Interviewer: The target is A-type ATP synthase subunit F from Methanopyri: MYKIAAIVDGRVAAGFRLAGVRAFEADRVDPEEKLKELASDPEIGVIVLDEEVMEKVKDVVEEIQREKLAEGKATPIFVSVPGPEGPKEELEIDEIVRRAIGVKIDLEKVER

The starting nanobody, numbered sequentially along its chain, is: EVQLVESGGGLVQAGGSLRLSCVASGITFGLLAMAWYRQPPGNERDWVATIIGDYTQYADSVKGRFTVSRDNAKNTLYLQMNSLEPEDTATYYCWDILSQIWGQGTLVTVSS

Here is the predicted structure of the unmutated complex.
């Protein structure tokens, strides 16, 4: 089982902490620097980012994912969650989950 | 509007098993980030287990005995509780981390 960390909006960070997640508020840390720190921690297997944070750190996420591929590692795994405004009613539940856990790099952009 | 309804609680003898269900309705995050809590009589709520995407974490007191799972097709979160002990007696709540909505709770009583 992997330990889970999160970089998310402050409105939900406390909830993640109560749920046993190492949660950081996106406006109280440098999200790129914190992300690199968490990705280097061997005890952290899952990193949760809300959609707003994901936009800010997408280049770092892609770099980490390329390094994982090059080194043959399975972790960290990124999970993208909706922001505090929530999902729209029209989305199927399977679709919401697939989008959240389907964060992947574009393999055609990886030159090694 | 999100609503969570737990069920499956009841009276069980020590060593027994129960499976709790949490059915979500309304606009949801697809049960993407959920937790189980419990509140023993006269005590505060204690964290039990968390599921985010397909990744889980458990409190030390239940690790190896409890398993959380999700059925996306049924919009239902489960808590399988095995090897129950009297100390597991509590009202069990599911909690949607992202919407910050609690269920109403289901009572589990474990007798010696």

Designer: Every structure and binding outcome here is computed rather than measured.

Interviewer: With binder phenylalanine 29 to histidine and threonine 56 to tryptophan, would the nanobody lose grip?

Designer: Yes, its predicted grip loosens. Phe29 in CDR1 rests against target Pro82, Gly86 and Pro87, while Thr56 in CDR2 only grazes target Met1. The mutant cannot be placed reliably, and neither substitution can be singled out.

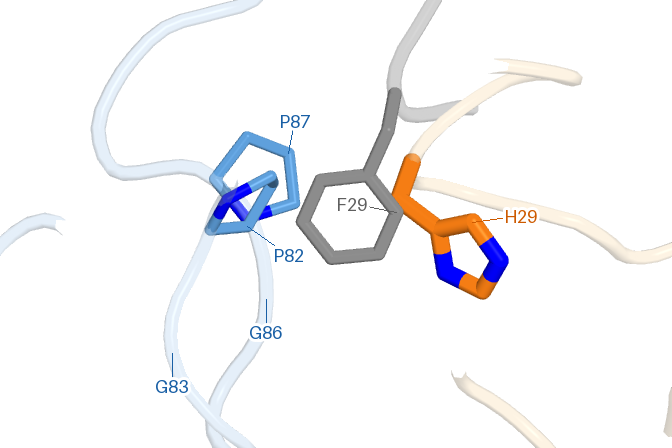
Phenylalanine 29 to histidine, with the old side chain gray, the new one orange, and target Pro82, Gly83, Gly86 and Pro87 blue. Throughout, dashed lines are the polar contacts of just the one model drawn; the text counts only contacts that most of the models share.

Interviewer: Can I order tyrosine 55 to leucine without worrying about losing binding?

Designer: No, predicted binding drops sharply. Tyr55 in CDR2 covers target strand residues Val46, Ile77 and Val79, and leucine leaves no dependable complex. This hydrophobic patch may need a broad ring.

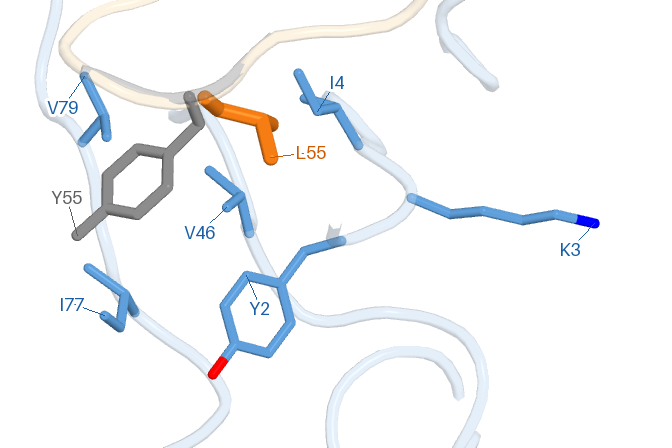
Tyrosine 55 to leucine, overlaid on the earlier pose beside target Val46, Ile77 and Val79.

Interviewer: Does glutamine 57 to tyrosine make this a better binder?

Designer: No, a far worse one is predicted. Gln57 in CDR2 touches target Ile4 and hydrogen-bonds to the backbone of Ile4 and Gly20. The mutant's placement is uncertain, perhaps because a rigid ring fits poorly there.

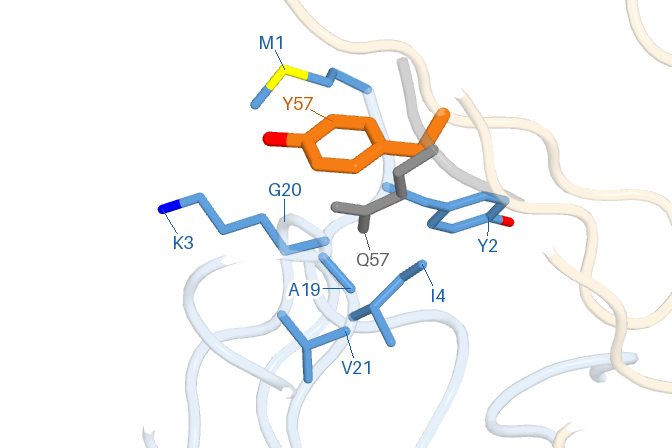
Glutamine 57 to tyrosine, near target Ile4 and Gly20.

Interviewer: Would glycine 53 to serine with glutamine 100 to aspartate hurt how it sticks?

Designer: No, the pair is predicted to help, and becomes the current lead. In CDR2, Gly53 only brushes target Ile101, whereas serine sits against target Val79. In CDR3, position 100 gives up its hydrogen bond to the backbone of target Arg11, and binder Asn72 loses its bond to target Asp94. The new packing may outweigh those losses, but credit belongs to the pair.

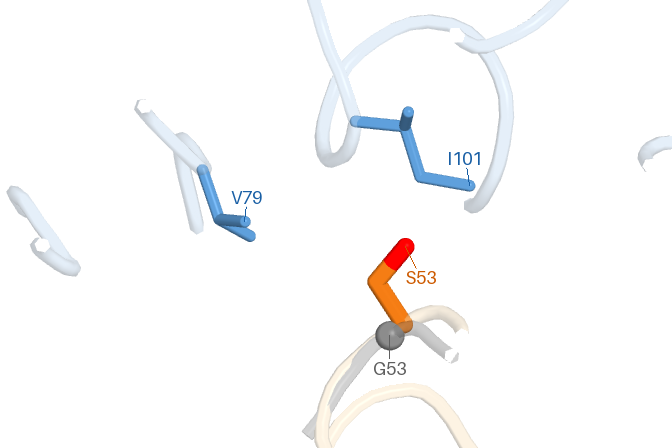
Glycine 53 to serine, near target Val79 and Ile101.

Interviewer: Would that lead lose grip with phenylalanine 29 to tyrosine and tyrosine 55 to phenylalanine?

Designer: Yes, the modelled grip loosens. Tyr29 keeps the contacts with target Pro82, Gly86 and Pro87. Phe55 holds the hydrophobic patch but loses target Tyr2, which Tyr55 reaches in the current lead. That alone doesn't establish a cause.

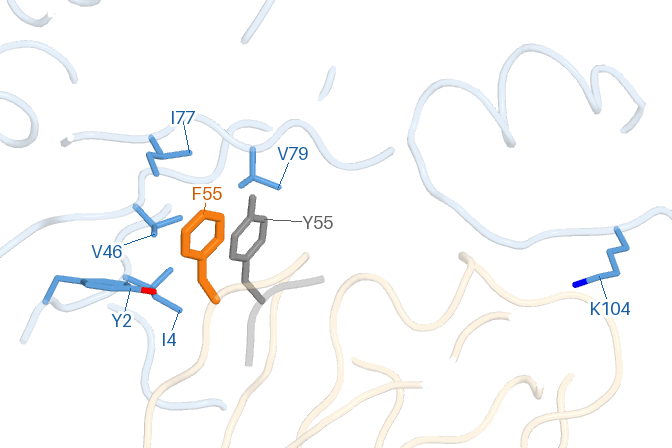
Tyrosine 55 to phenylalanine, near target Tyr2, Val46, Ile77 and Val79.

Interviewer: Can I order phenylalanine 29 to tyrosine alone without losing binding?

Designer: Yes, binding is expected to hold about steady. Either ring lies against target Pro82, Gly86 and Pro87, so the hydroxyl seems to add little. The lead keeps Phe29.

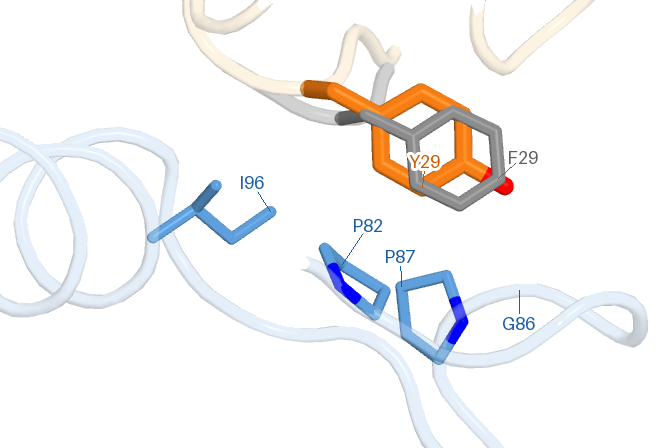
Phenylalanine 29 to tyrosine, near target Pro82, Gly86 and Pro87.

Interviewer: Does isoleucine 52 to tryptophan make a better binder?

Designer: No, a much worse one, by prediction. Ile52 in CDR2 nestles among target Ile4, Phe16 and Val48. Tryptophan yields no convincing arrangement, and is plausibly too large for that space.

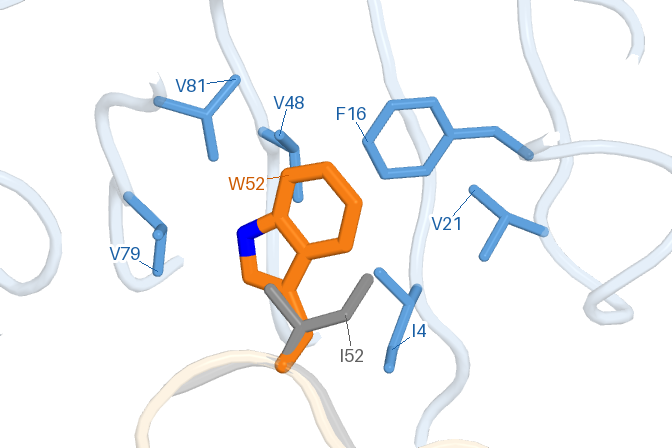
Isoleucine 52 to tryptophan, overlaid on the earlier pose beside target Ile4, Phe16 and Val48.

Interviewer: Would aspartate 54 to proline hurt how it sticks?

Designer: Yes, it's predicted to hurt badly. Asp54 has no stable contact with the target, so contacts don't explain why the mutant lacks a reliable fit. Proline restricts the backbone and may distort CDR2.

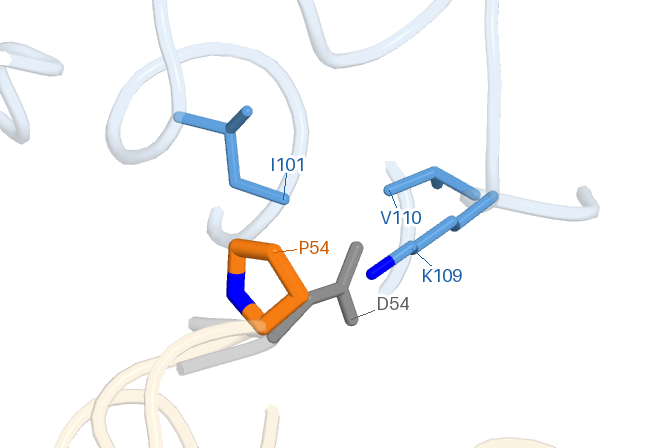
Aspartate 54 to proline, overlaid on the earlier pose near target Ile101, Lys109 and Val110.

Interviewer: If the serine 53 to tryptophan mutant were made, would it lose grip?

Designer: Yes, its computed grip loosens greatly. Tryptophan keeps target Val79 and adds Val97 and Ile101, but binder framework residue Tyr37 loses target Leu18. The bulk may shift the nanobody, gaining local contact at the expense of overall fit.

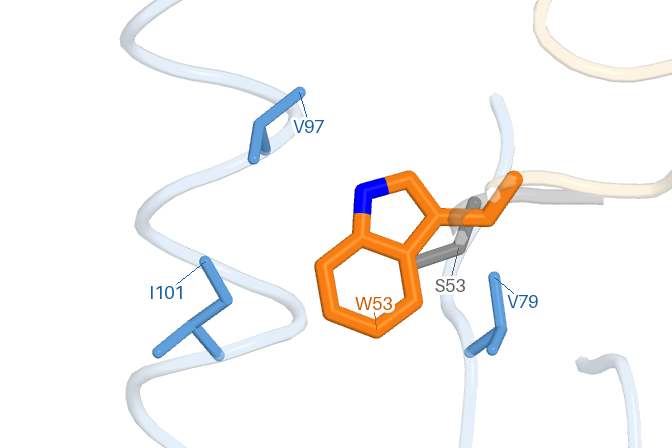
Serine 53 to tryptophan, near target Val79, Val97 and Ile101.

Interviewer: Can I order tyrosine 55 to phenylalanine alone without losing binding?

Designer: Yes, predicted binding stays about level, and the lead keeps Tyr55. Phenylalanine loses target Tyr2 but still covers Val46, Ile77 and Val79, suggesting the ring matters more than the hydroxyl. So Phe55 and Tyr29 are each tolerated in the binder, yet unfavorable together.

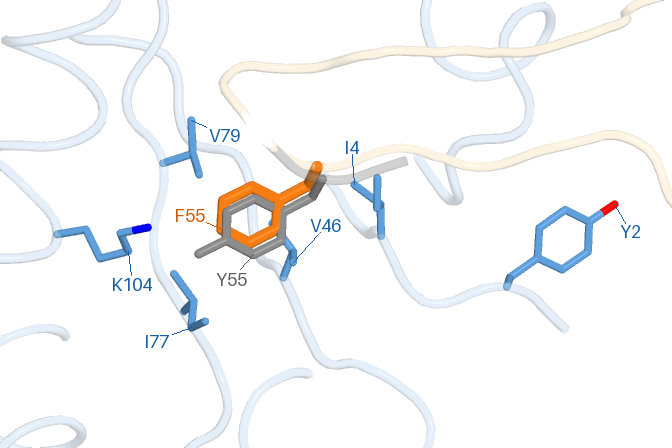
Tyrosine 55 to phenylalanine, beside target Tyr2, Val46, Ile77 and Val79.

Interviewer: Does phenylalanine 29 to tyrosine with serine 53 to asparagine make a better binder?

Designer: No, a worse one is predicted. Asn53 still meets target Val79, but Tyr29 has no lasting contact, binder Tyr55 loses target Val79, and binder Asn72 loses target Ile93. Since Tyr29 alone is tolerated, asparagine or the combination is the likely cause.

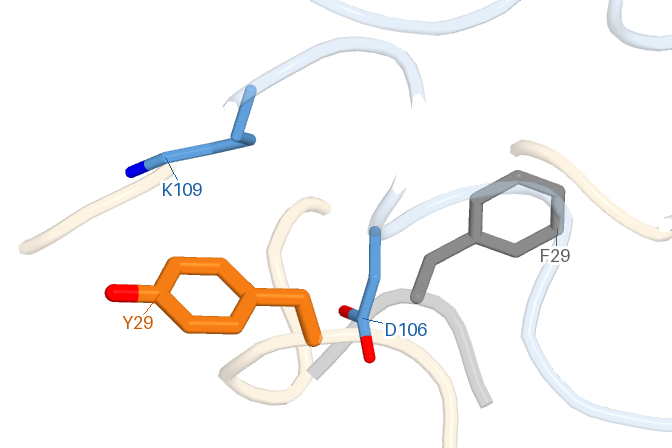
Phenylalanine 29 to tyrosine, with the old binder overlaid on the new pose near target Asp106 and Lys109.

Interviewer: Would alanine 33 to valine hurt how it sticks?

Designer: No, it's predicted to help, and Val33 joins the current lead. Alanine at this CDR1 position scarcely reaches target Phe16, while valine presses against Phe16 and Val81, probably filling a hydrophobic gap. Binder Lys63 and Leu98 gain target Met1 and Pro82, respectively, while binder Ile52 and Trp95 lose target Ile4 and Ala19.

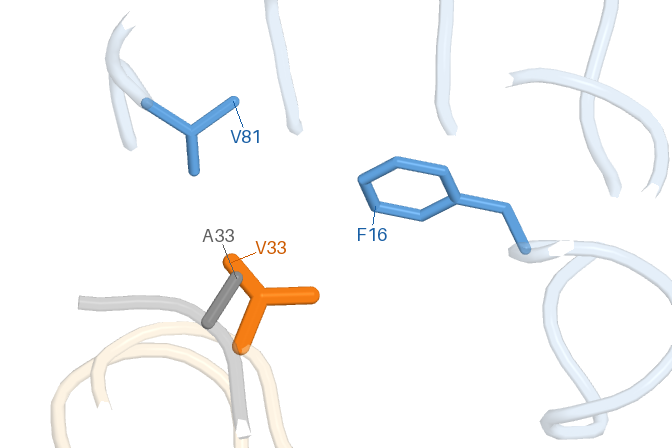
Alanine 33 to valine, near target Phe16 and Val81.

Interviewer: With glutamine 57 to isoleucine, would it lose grip?

Designer: No, its predicted grip tightens greatly, so Ile57 is carried forward. Glutamine's hydrogen bonds to the backbone of target Ile4 and Gly20 give way to packing against both residues. Binder Thr56 gains a backbone hydrogen bond to target Tyr2, and binder Ser53 and Tyr55 regain target Val79 and Tyr2, though binder Lys63 leaves target Met1. A compact hydrophobic side chain may seat all of CDR2 better.

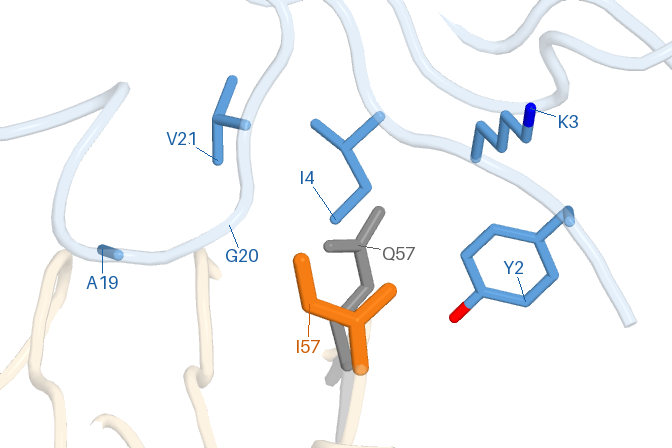
Glutamine 57 to isoleucine, near target Tyr2, Ile4 and Gly20.

Interviewer: Can I order valine 33 to arginine without losing binding?

Designer: No, expected binding falls steeply. Val33 sits against target Phe16 and Val81, and arginine gives no trustworthy complex. A long, charged side chain probably suits neither the space nor its nonpolar lining.

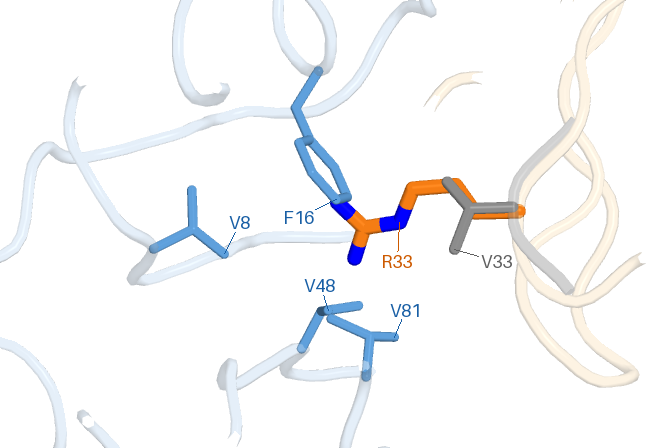
Valine 33 to arginine, overlaid on the earlier pose beside target Phe16 and Val81.

Interviewer: Does tyrosine 55 to leucine with aspartate 100 back to glutamine make a better binder?

Designer: No, the prediction is far worse, with no settled placement. Binder Asp100 has no consistent contact to lose, whereas Tyr55 spans target Tyr2, Val46, Ile77 and Val79. Leucine is the likelier culprit given its earlier result, though this mutant doesn't isolate it.

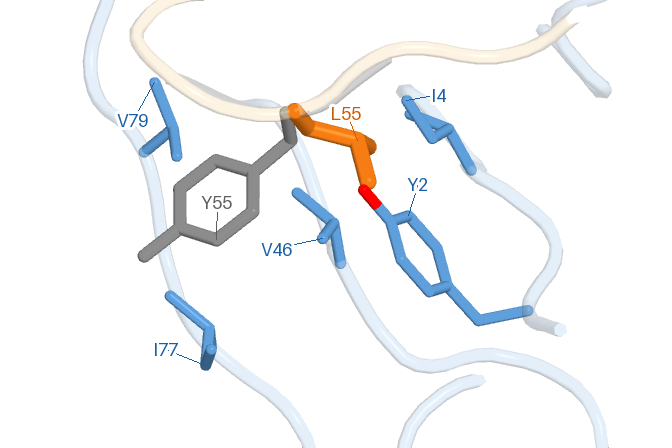
Tyrosine 55 to leucine, overlaid on the earlier pose beside target Tyr2, Val46, Ile77 and Val79.

Interviewer: Would tyrosine 55 to lysine hurt how it sticks?

Designer: Yes, it's predicted to hurt severely, leaving the binding geometry unresolved. Lysine removes the ring from that same patch and would bring a charge to a largely nonpolar surface, both plausible costs.

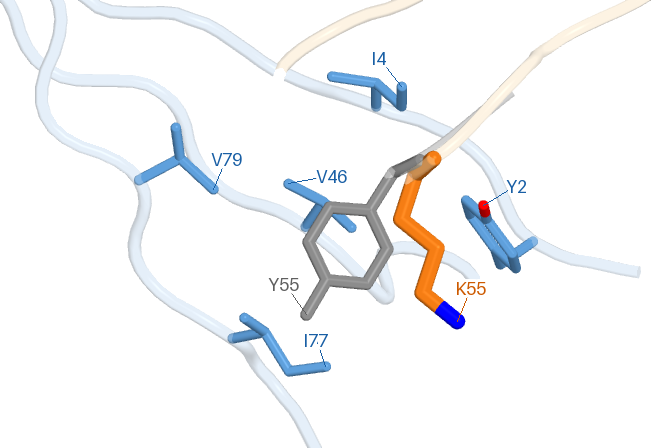
Tyrosine 55 to lysine, overlaid on the earlier pose beside target Tyr2, Val46, Ile77 and Val79.

Interviewer: Which design comes out best overall?

Designer: The one carrying Val33, Ser53, Ile57 and Asp100, with a confidently modelled interface and far better predicted binding than the start: EVQLVESGGGLVQAGGSLRLSCVASGITFGLLVMAWYRQPPGNERDWVATIISDYTIYADSVKGRFTVSRDNAKNTLYLQMNSLEPEDTATYYCWDILSDIWGQGTLVTVSS

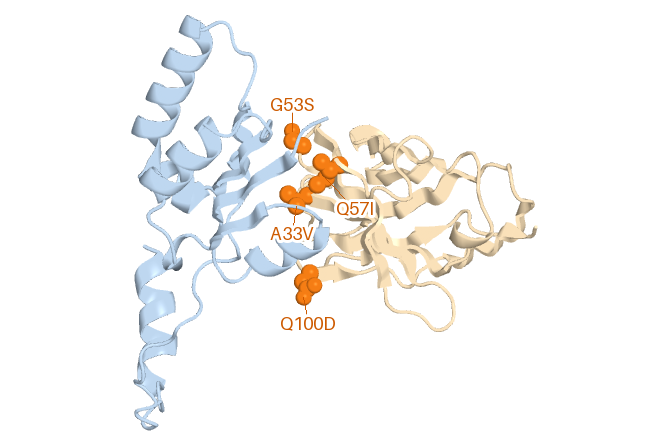
The final complex, with the target pale blue, the binder pale orange and the substituted side chains as orange spheres.

Interviewer: What does this target want from a binder?

Designer: The predictions favor closely fitted hydrophobic side chains: valine at binder position 33 against target Phe16 and Val81, isoleucine at 52 against target Phe16 and Val48, and isoleucine at 57 against target Ile4 and Gly20. They favor an aromatic ring at 55 over target Val46, Ile77 and Val79, and a small residue at 53, although serine's gain appears only alongside Asp100.

Around these, binder Tyr37, Trp47 and Thr50 hydrogen-bond to the target backbone at Leu18 and Ala19, while binder Trp95, Ile97 and Leu98 cover the same helix. No mutant tests those positions.

The predictions disfavor tryptophan at 52 or 53, tyrosine at 57, proline at 54, arginine at 33, leucine or lysine at 55, and pairing Tyr29 with Phe55.